An arginine in a loop of our target, the gliding motility lipoprotein GldH from Bacteroidota, is the landmark to keep in view today. It sits at one side of a site that stretches across neighbouring loops and the face of several strands. Our binder is a minibinder of 88 residues. Every structure and outcome here comes from computational prediction, and none has been measured.

Here is the target sequence: MKNSALYIFLSVLSLMFLACDKNRVFEQNITVEGGSWAMDNMATFEFEITDTLAEYNILINIRNRNDYPYSNIYLFLQLTAPDGKKATDTLNCLLTDEKGRFLGKSAGNLWDNRIPYKWGVKFPMLGKYKVNYIQAMRHEKLEAITDVGLRIEKNSK

And here is the starting binder: DRFEEVLRFLLENKDKLSQLNAKLYHAFVKVLERYIKTGDEEEVREAYEEELEEYLEEAEEEGELDEEAVEVFEELFEEFIEFIEEQQ

Modelled complex:
């Protein structure tokens, strides 16, 4: 009797973990070797869209160390559709507030940022898309960036 | 691919780009973006004029004109125009 209640509790708990990211379509993070992100070290992500009527959110994942010396990071970003058409943007991603405090979620000496790029957008066609981006700071190597990534999720509303 | 062309320009000119101040680097980013989006030299020249004018107006209001950085910005623009003409 008591063991049955424990098993039911553990089963419900594990099901809750399985359902906690149900809107994720794609998420990938790339480790920046040595925490030194070279300008020519292009972050590249490929993902597939199977529903052109759904709305999606596109987010940029940046993980920085406590010793990151700037309040922001410039990115040049290119999105390539399955037919080869390209869309390009420049992003000014804020990593600190006006008092210089990091905005991300703290994990020890690291900060995880999910930076909105596009919100509630539709993709015009089915198939494989590609996102590339580079850091466009004034420095060939940008220190204290440990991971760069991309997240695509359904906008369930 | 204009995105890869701009990356190449940035790498080839990194030392001169590092001589810009932060505001003029932001202005130059806008010039590069116009090229990526349009591929049109006239659009790029228009972006350059708009961004330079905006910088000079701000610098005059703040009393903080960095004439040496402006010279570097103008030189970088001329080099960028030559660069994009070579891609044609």

That landmark is the target's Arg138, and the binder's Leu20 and Tyr25 lie against it. Over on the strands, the target's Phe76 is surrounded by Phe3, Val6, Leu10, Val29 and Leu32 from the binder's first two helices. Salt bridges join the binder's Asp1, Lys14 and Lys37 to the target's Lys86, Glu140 and Asp89, respectively.

We compare each candidate with the parent sequence, meaning the best design so far. Mutations are always in the binder, and they carry forward only when the candidate ranks better.

## Positions 1 and 22

We begin with aspartate 1 to glycine together with alanine 22 to leucine, and this candidate ranks worse than the parent sequence. The prediction cannot place it reliably, so we have only the old contacts to go on. Asp1, at the binder's tip, hydrogen bonds to the target's Gln78 and pairs with its Lys86, and glycine has no side chain for either job. Ala22, in the second helix, only grazes the target's Arg138, where leucine would put a greasy group beside a charge. Either mutation could be responsible, and we keep neither.

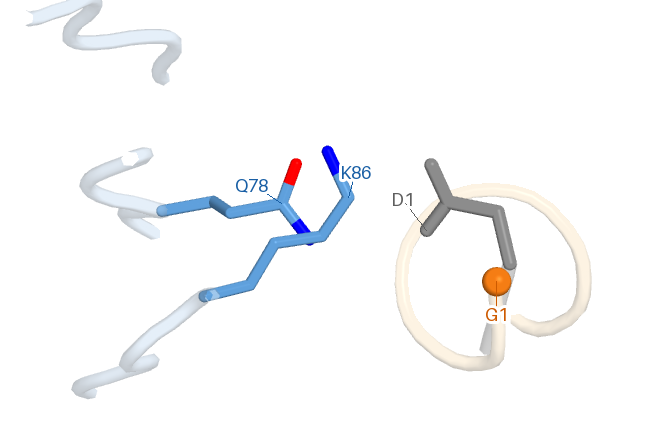
Aspartate 1 to glycine near the target's Gln78 and Lys86, with the old side chain in gray, the new residue in orange and target residues in blue. In every panel, a dashed line is a polar contact in that particular model; the text goes by what most predictions agree on, which may be fewer bonds.

## Positions 25 and 33

Next come tyrosine 25 to lysine and glutamate 33 to serine, both in the second helix. The pair underperforms badly in silico, and no dependable binding mode emerges. In the parent sequence, Tyr25 rests along the target's Ala136, Met137 and Arg138 and hydrogen bonds to the Ala136 backbone, while Glu33 hydrogen bonds to the target's Thr90. Lysine would replace a flat ring with a positive charge near an arginine, and serine may be too short to reach the threonine. We cannot divide the blame, and both are dropped.

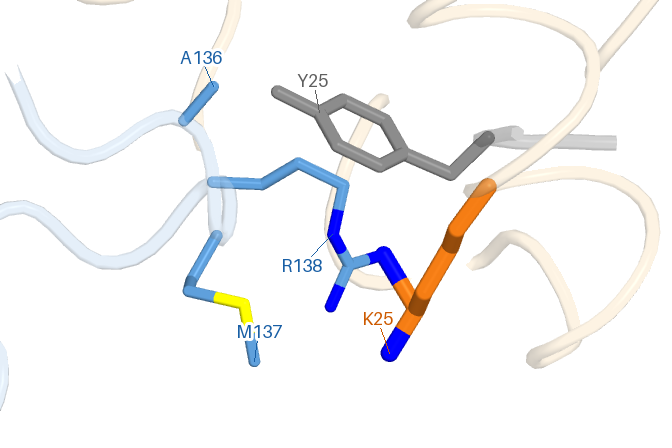
Tyrosine 25 to lysine, shown with the target's Ala136, Met137 and Arg138.

## Positions 18 and 22

Now take serine 18 to alanine with alanine 22 to aspartate, a combination that ranks better. Both original residues merely brush the target's Arg138. Afterwards, Ala18 in the first helix has no consistent contact with the target, but Asp22 forms a salt bridge with that arginine. The binder's Tyr25 also settles against the target's Tyr74. The new charge pair is an appealing explanation, although the two mutations are not tested apart. Both enter the parent sequence.

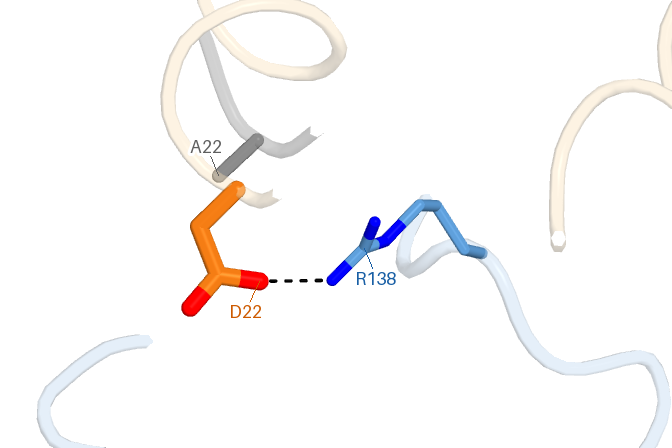
Alanine 22 to aspartate beside the target's Arg138.

## Position 21

With asparagine 21 to glutamine, the ranking is essentially unchanged. Asn21 lies in the loop between the first two helices, and its backbone hydrogen bonds to the target's Arg138. Glutamine, the same amide on a longer stalk, only skims the arginine, while elsewhere the binder's Lys37 picks up a salt bridge to the target's Asp89. Perhaps these shifts cancel, or perhaps neither matters much. Asparagine stays.

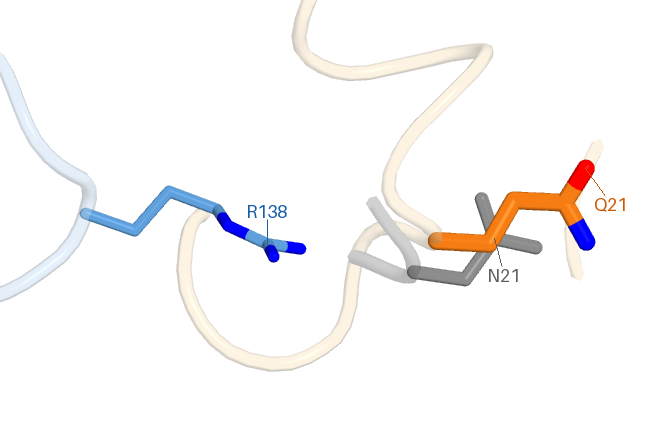
Asparagine 21 to glutamine, drawn with the target's Arg138.

## Position 25

Here we change tyrosine 25 to phenylalanine, and the candidate ranks worse. Chemically, we have removed just a hydroxyl. The ring still lies along the target's Ala136, Met137 and Arg138, but it loses the hydrogen bond to the Ala136 backbone and the contact with Tyr74. The binder's Asn21 also lets go of Arg138, and a salt bridge gained between its Lys37 and the target's Asp89 evidently does not compensate. I infer that this ring benefits from a polar group that can meet the target's backbone. We retain the tyrosine.

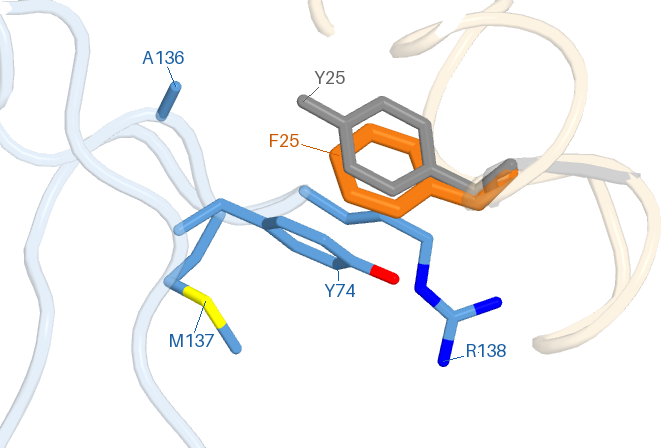
Tyrosine 25 to phenylalanine among the target's Tyr74, Ala136, Met137 and Arg138.

## Position 3

Phenylalanine 3 to threonine ranks far below the parent sequence. From the first helix, Phe3 reaches across the target's Met42, Phe76, Leu77, Gln78, Thr88 and Ile134. With threonine, the prediction no longer settles on a trustworthy arrangement of the complex. A small, partly polar side chain cannot cover what an aromatic ring covers, so Phe3 looks like an anchor, and it remains.

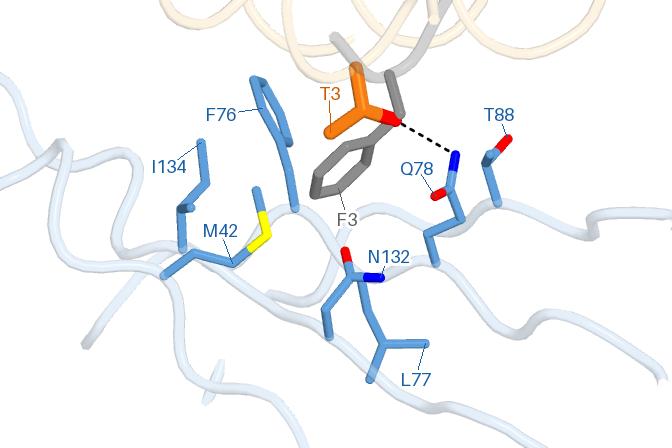
Phenylalanine 3 to threonine, with target residues including Met42, Phe76, Leu77, Gln78 and Ile134.

## Position 25 again

This time we try tyrosine 25 to histidine, which outperforms the parent sequence in silico. Histidine still lies against the target's Tyr74, Met137 and Arg138, and it hydrogen bonds to the backbone of Arg138 as well as that of Ala136. The binder's Ala18 gains a backbone hydrogen bond to Arg138 too. There are costs: the binder's Leu10 leaves the target's Met39, and hydrogen bonds from Asn21 to the target's Arg138 and from Glu33 to its Thr90 disappear.

Think back to phenylalanine, which cannot hydrogen bond through its ring, and lysine, which has no ring. A ring with polar atoms seems to suit this spot, and the compact imidazole may fit the loop's backbone especially well. His25 carries forward.

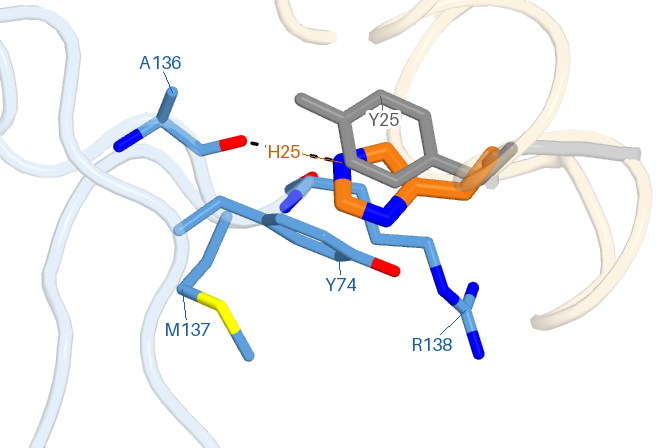
Tyrosine 25 to histidine alongside the target's Tyr74, Ala136, Met137 and Arg138.

## Position 18

Changing alanine 18 to lysine gives a candidate that underperforms in silico. Both residues make a backbone hydrogen bond to the target's Arg138, so the contacts do not explain the drop. A positive charge near the arginine may be unwelcome, but that is conjecture. We stay with alanine.

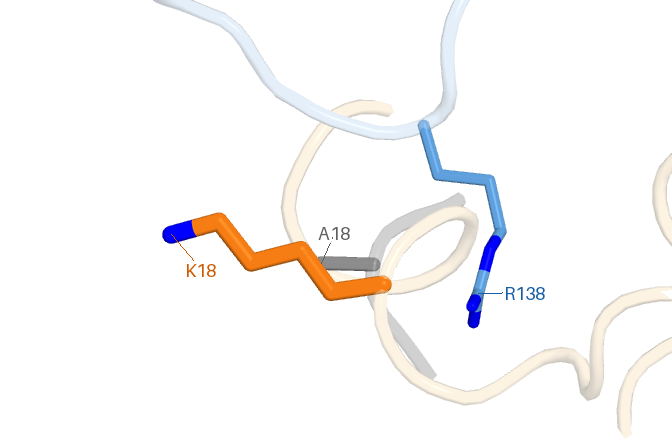
Alanine 18 to lysine next to the target's Arg138.

## Positions 7 and 14

Two conservative mutations in the first helix, leucine 7 to valine and lysine 14 to arginine, together rank worse. Leu7 spans the target's Met39 and Ile134, whereas the shorter valine reaches only Ile134, and the binder's Phe3 loses its own contact with that isoleucine. Arginine preserves the salt bridge that Lys14 makes with the target's Glu140. The thinner hydrophobic packing is the likelier cause, though the pairing leaves that unproven. Neither mutation is kept.

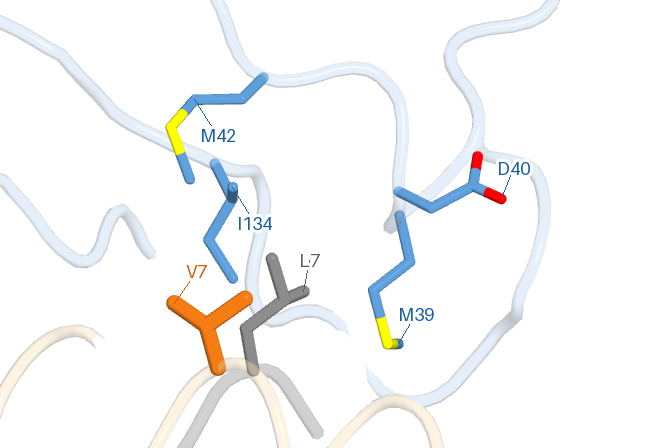
Leucine 7 to valine, shown with the target's Met39, Asp40, Met42 and Ile134.

## Position 1

The candidate carrying aspartate 1 to histidine ranks lower. Histidine finds no lasting partner, so the hydrogen bond to the target's Gln78 and the salt bridge to its Lys86 both go. The binder's Leu7 also slips off the target's Met39. Along with the earlier glycine candidate, this suggests that a negative charge is useful at the tip, and Asp1 stays.

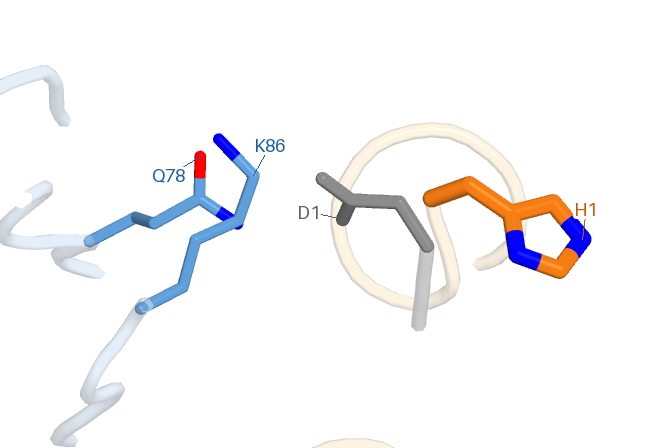
Aspartate 1 to histidine near the target's Gln78 and Lys86.

## Position 29

What about valine 29 to threonine? It ranks worse. Val29, in the second helix, nestles against the target's Tyr74 and Phe76. Threonine has nearly the same shape but touches only Phe76, and the binder's Asp1 loses its hydrogen bond to the target's Gln78. Trading a methyl for a hydroxyl probably suits these aromatic neighbours poorly. The parent sequence keeps its valine.

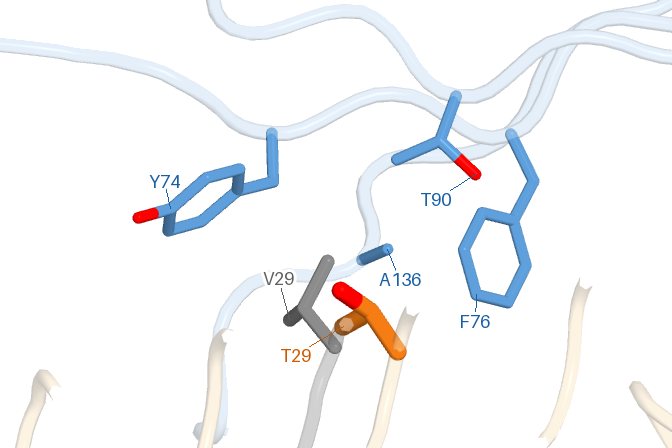
Valine 29 to threonine with the target's Tyr74, Phe76, Thr90 and Ala136.

## Position 20

We turn to leucine 20 to serine, and it outperforms the parent sequence in silico by a wide margin. This loop residue hydrogen bonds to the target's Arg138 through its backbone, both before and after. The differences lie elsewhere. The binder's Ala18 adds a backbone-to-backbone hydrogen bond with Arg138, and Glu33 recovers its bond to the target's Thr90, although Leu7 loses touch with the target's Met39. A small polar residue may let the loop sit more comfortably around the arginine, but the contacts only partly account for so large a gain. Ser20 joins the parent sequence.

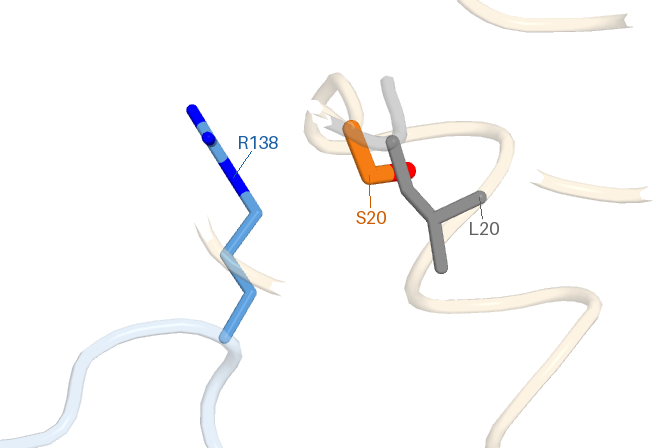
Leucine 20 to serine beside the target's Arg138.

## Positions 20 and 36

Serine 20 to arginine, combined with isoleucine 36 to arginine, ranks far worse. No convincing complex is predicted, so again we reason from the parent sequence. Ser20 adjoins the target's Arg138, where another arginine could be repelled. Ile36, in the second helix, leans on the target's Phe76, Thr88 and Asp89, and a long charged side chain could disturb that packing even with an aspartate nearby. Either mutation or both may do the damage, and we discard them.

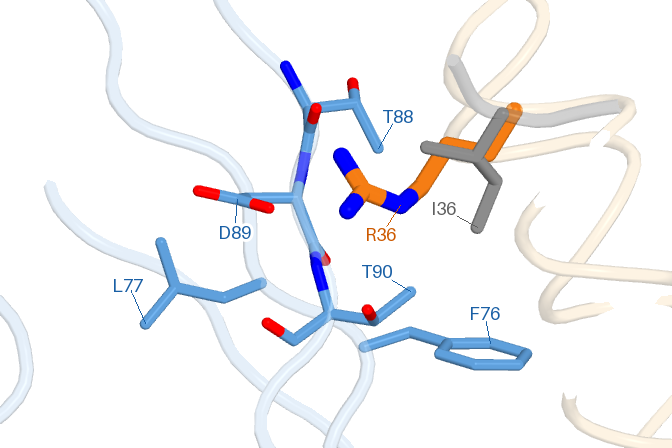
Isoleucine 36 to arginine, laid onto the parent sequence's pose, with the target's Phe76, Leu77, Thr88, Asp89 and Thr90.

## Positions 10 and 33

Consider leucine 10 to arginine with glutamate 33 to aspartate. This candidate ranks better. Leu10, in the first helix, touches the target's Phe76 and Ala136. Arginine gives up Phe76, lies along Met39 and Ala136, and hydrogen bonds to the backbone of Gln135 and Met137. That makes chemical sense, since its stalk can pack while its tip donates to backbone carbonyls. Asp33 keeps the glutamate's hydrogen bond to the target's Thr90.

Meanwhile, the binder's Leu7 gains contact with the target's Met39 and Asp40, while Phe3 loses the target's Asn132 and Leu17 loses its Arg138. The pair shares the credit, and both mutations carry forward.

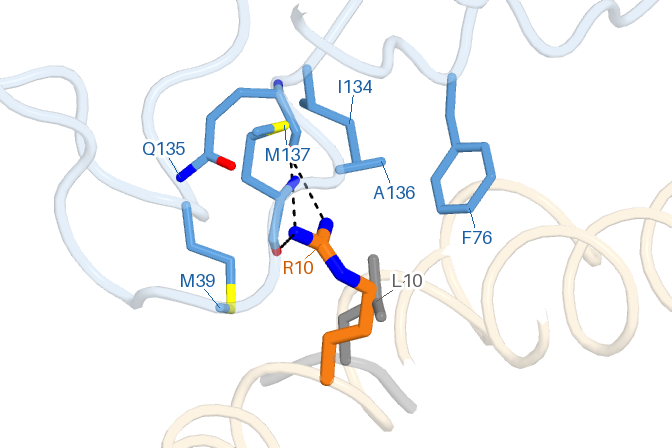
Leucine 10 to arginine among the target's Met39, Phe76, Ile134, Gln135, Ala136 and Met137.

## Position 10

With arginine 10 to valine, the candidate underperforms in silico. Valine makes only glancing contact with the target's Met39 and cannot supply the hydrogen bonds to the Gln135 and Met137 backbone. The binder's Leu7 also loses the target's Met39 and Asp40. Since Asp33 is present on both sides of this comparison, arginine beats valine in its own right, presumably through reach and hydrogen bonding. Arg10 stays.

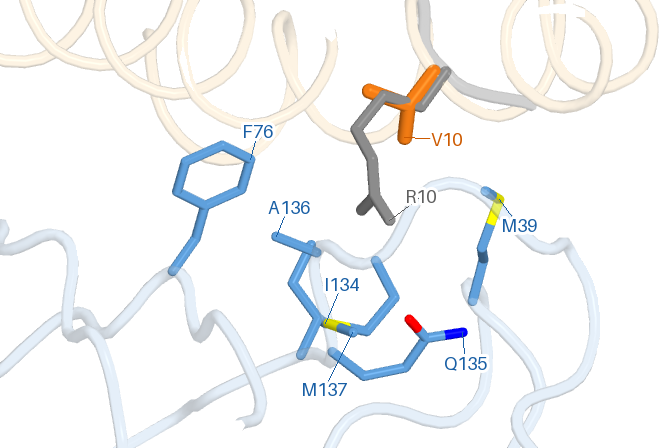
Arginine 10 to valine, drawn with the target's Met39, Phe76, Ile134, Gln135, Ala136 and Met137.

## What GldH asks of a binder

Our best design is the candidate that introduces Arg10 and Asp33, and it inherits Ala18, Ser20, Asp22 and His25. It ranks far better than the starting binder, and its interface is predicted with confidence.

Here is its sequence: DRFEEVLRFRLENKDKLAQSNDKLHHAFVKVLDRYIKTGDEEEVREAYEEELEEYLEEAEEEGELDEEAVEVFEELFEEFIEFIEEQQ

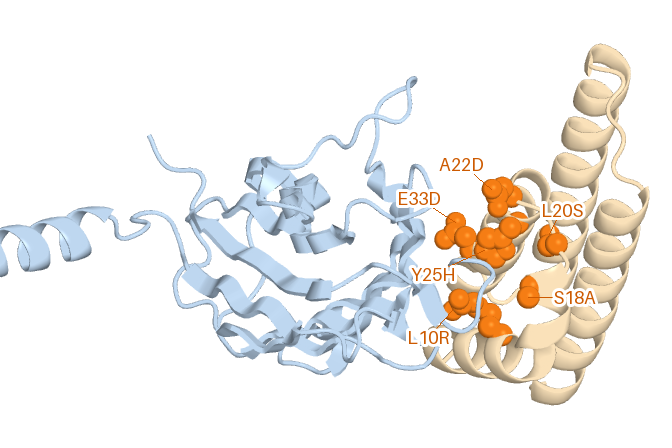
The whole final complex, with the target in pale blue, the binder in pale orange and side chains that differ from the start as orange spheres.

The predictions favor hydrophobic coverage of the target's Phe76 and its neighbours. That means a large ring at binder position 3 and a nonpolar valine at 29, supported by Val6, Leu32 and Ile36, with Leu7 and Leu11 reaching toward the target's Met39.

Along the target's loop around Arg138, they favor polar chemistry: histidine at binder position 25 and arginine at 10 to meet the backbone, small residues at 18 and 20, and aspartate at 22 facing the arginine's charge. At the edges, the favored design pairs its Asp1, Lys14 and Asp33 with the target's Lys86, Glu140 and Thr90, respectively.

As for what to avoid, the predictions argue against threonine at 3 or 29, a purely nonpolar ring at 25, a short valine at 10 and losing the acid at 1. More tentatively, because much of the evidence comes from paired mutations, they also disfavor shortening Leu7, putting a charge at 36, and placing positive side chains at 18, 20 or 25, close to the target's Arg138.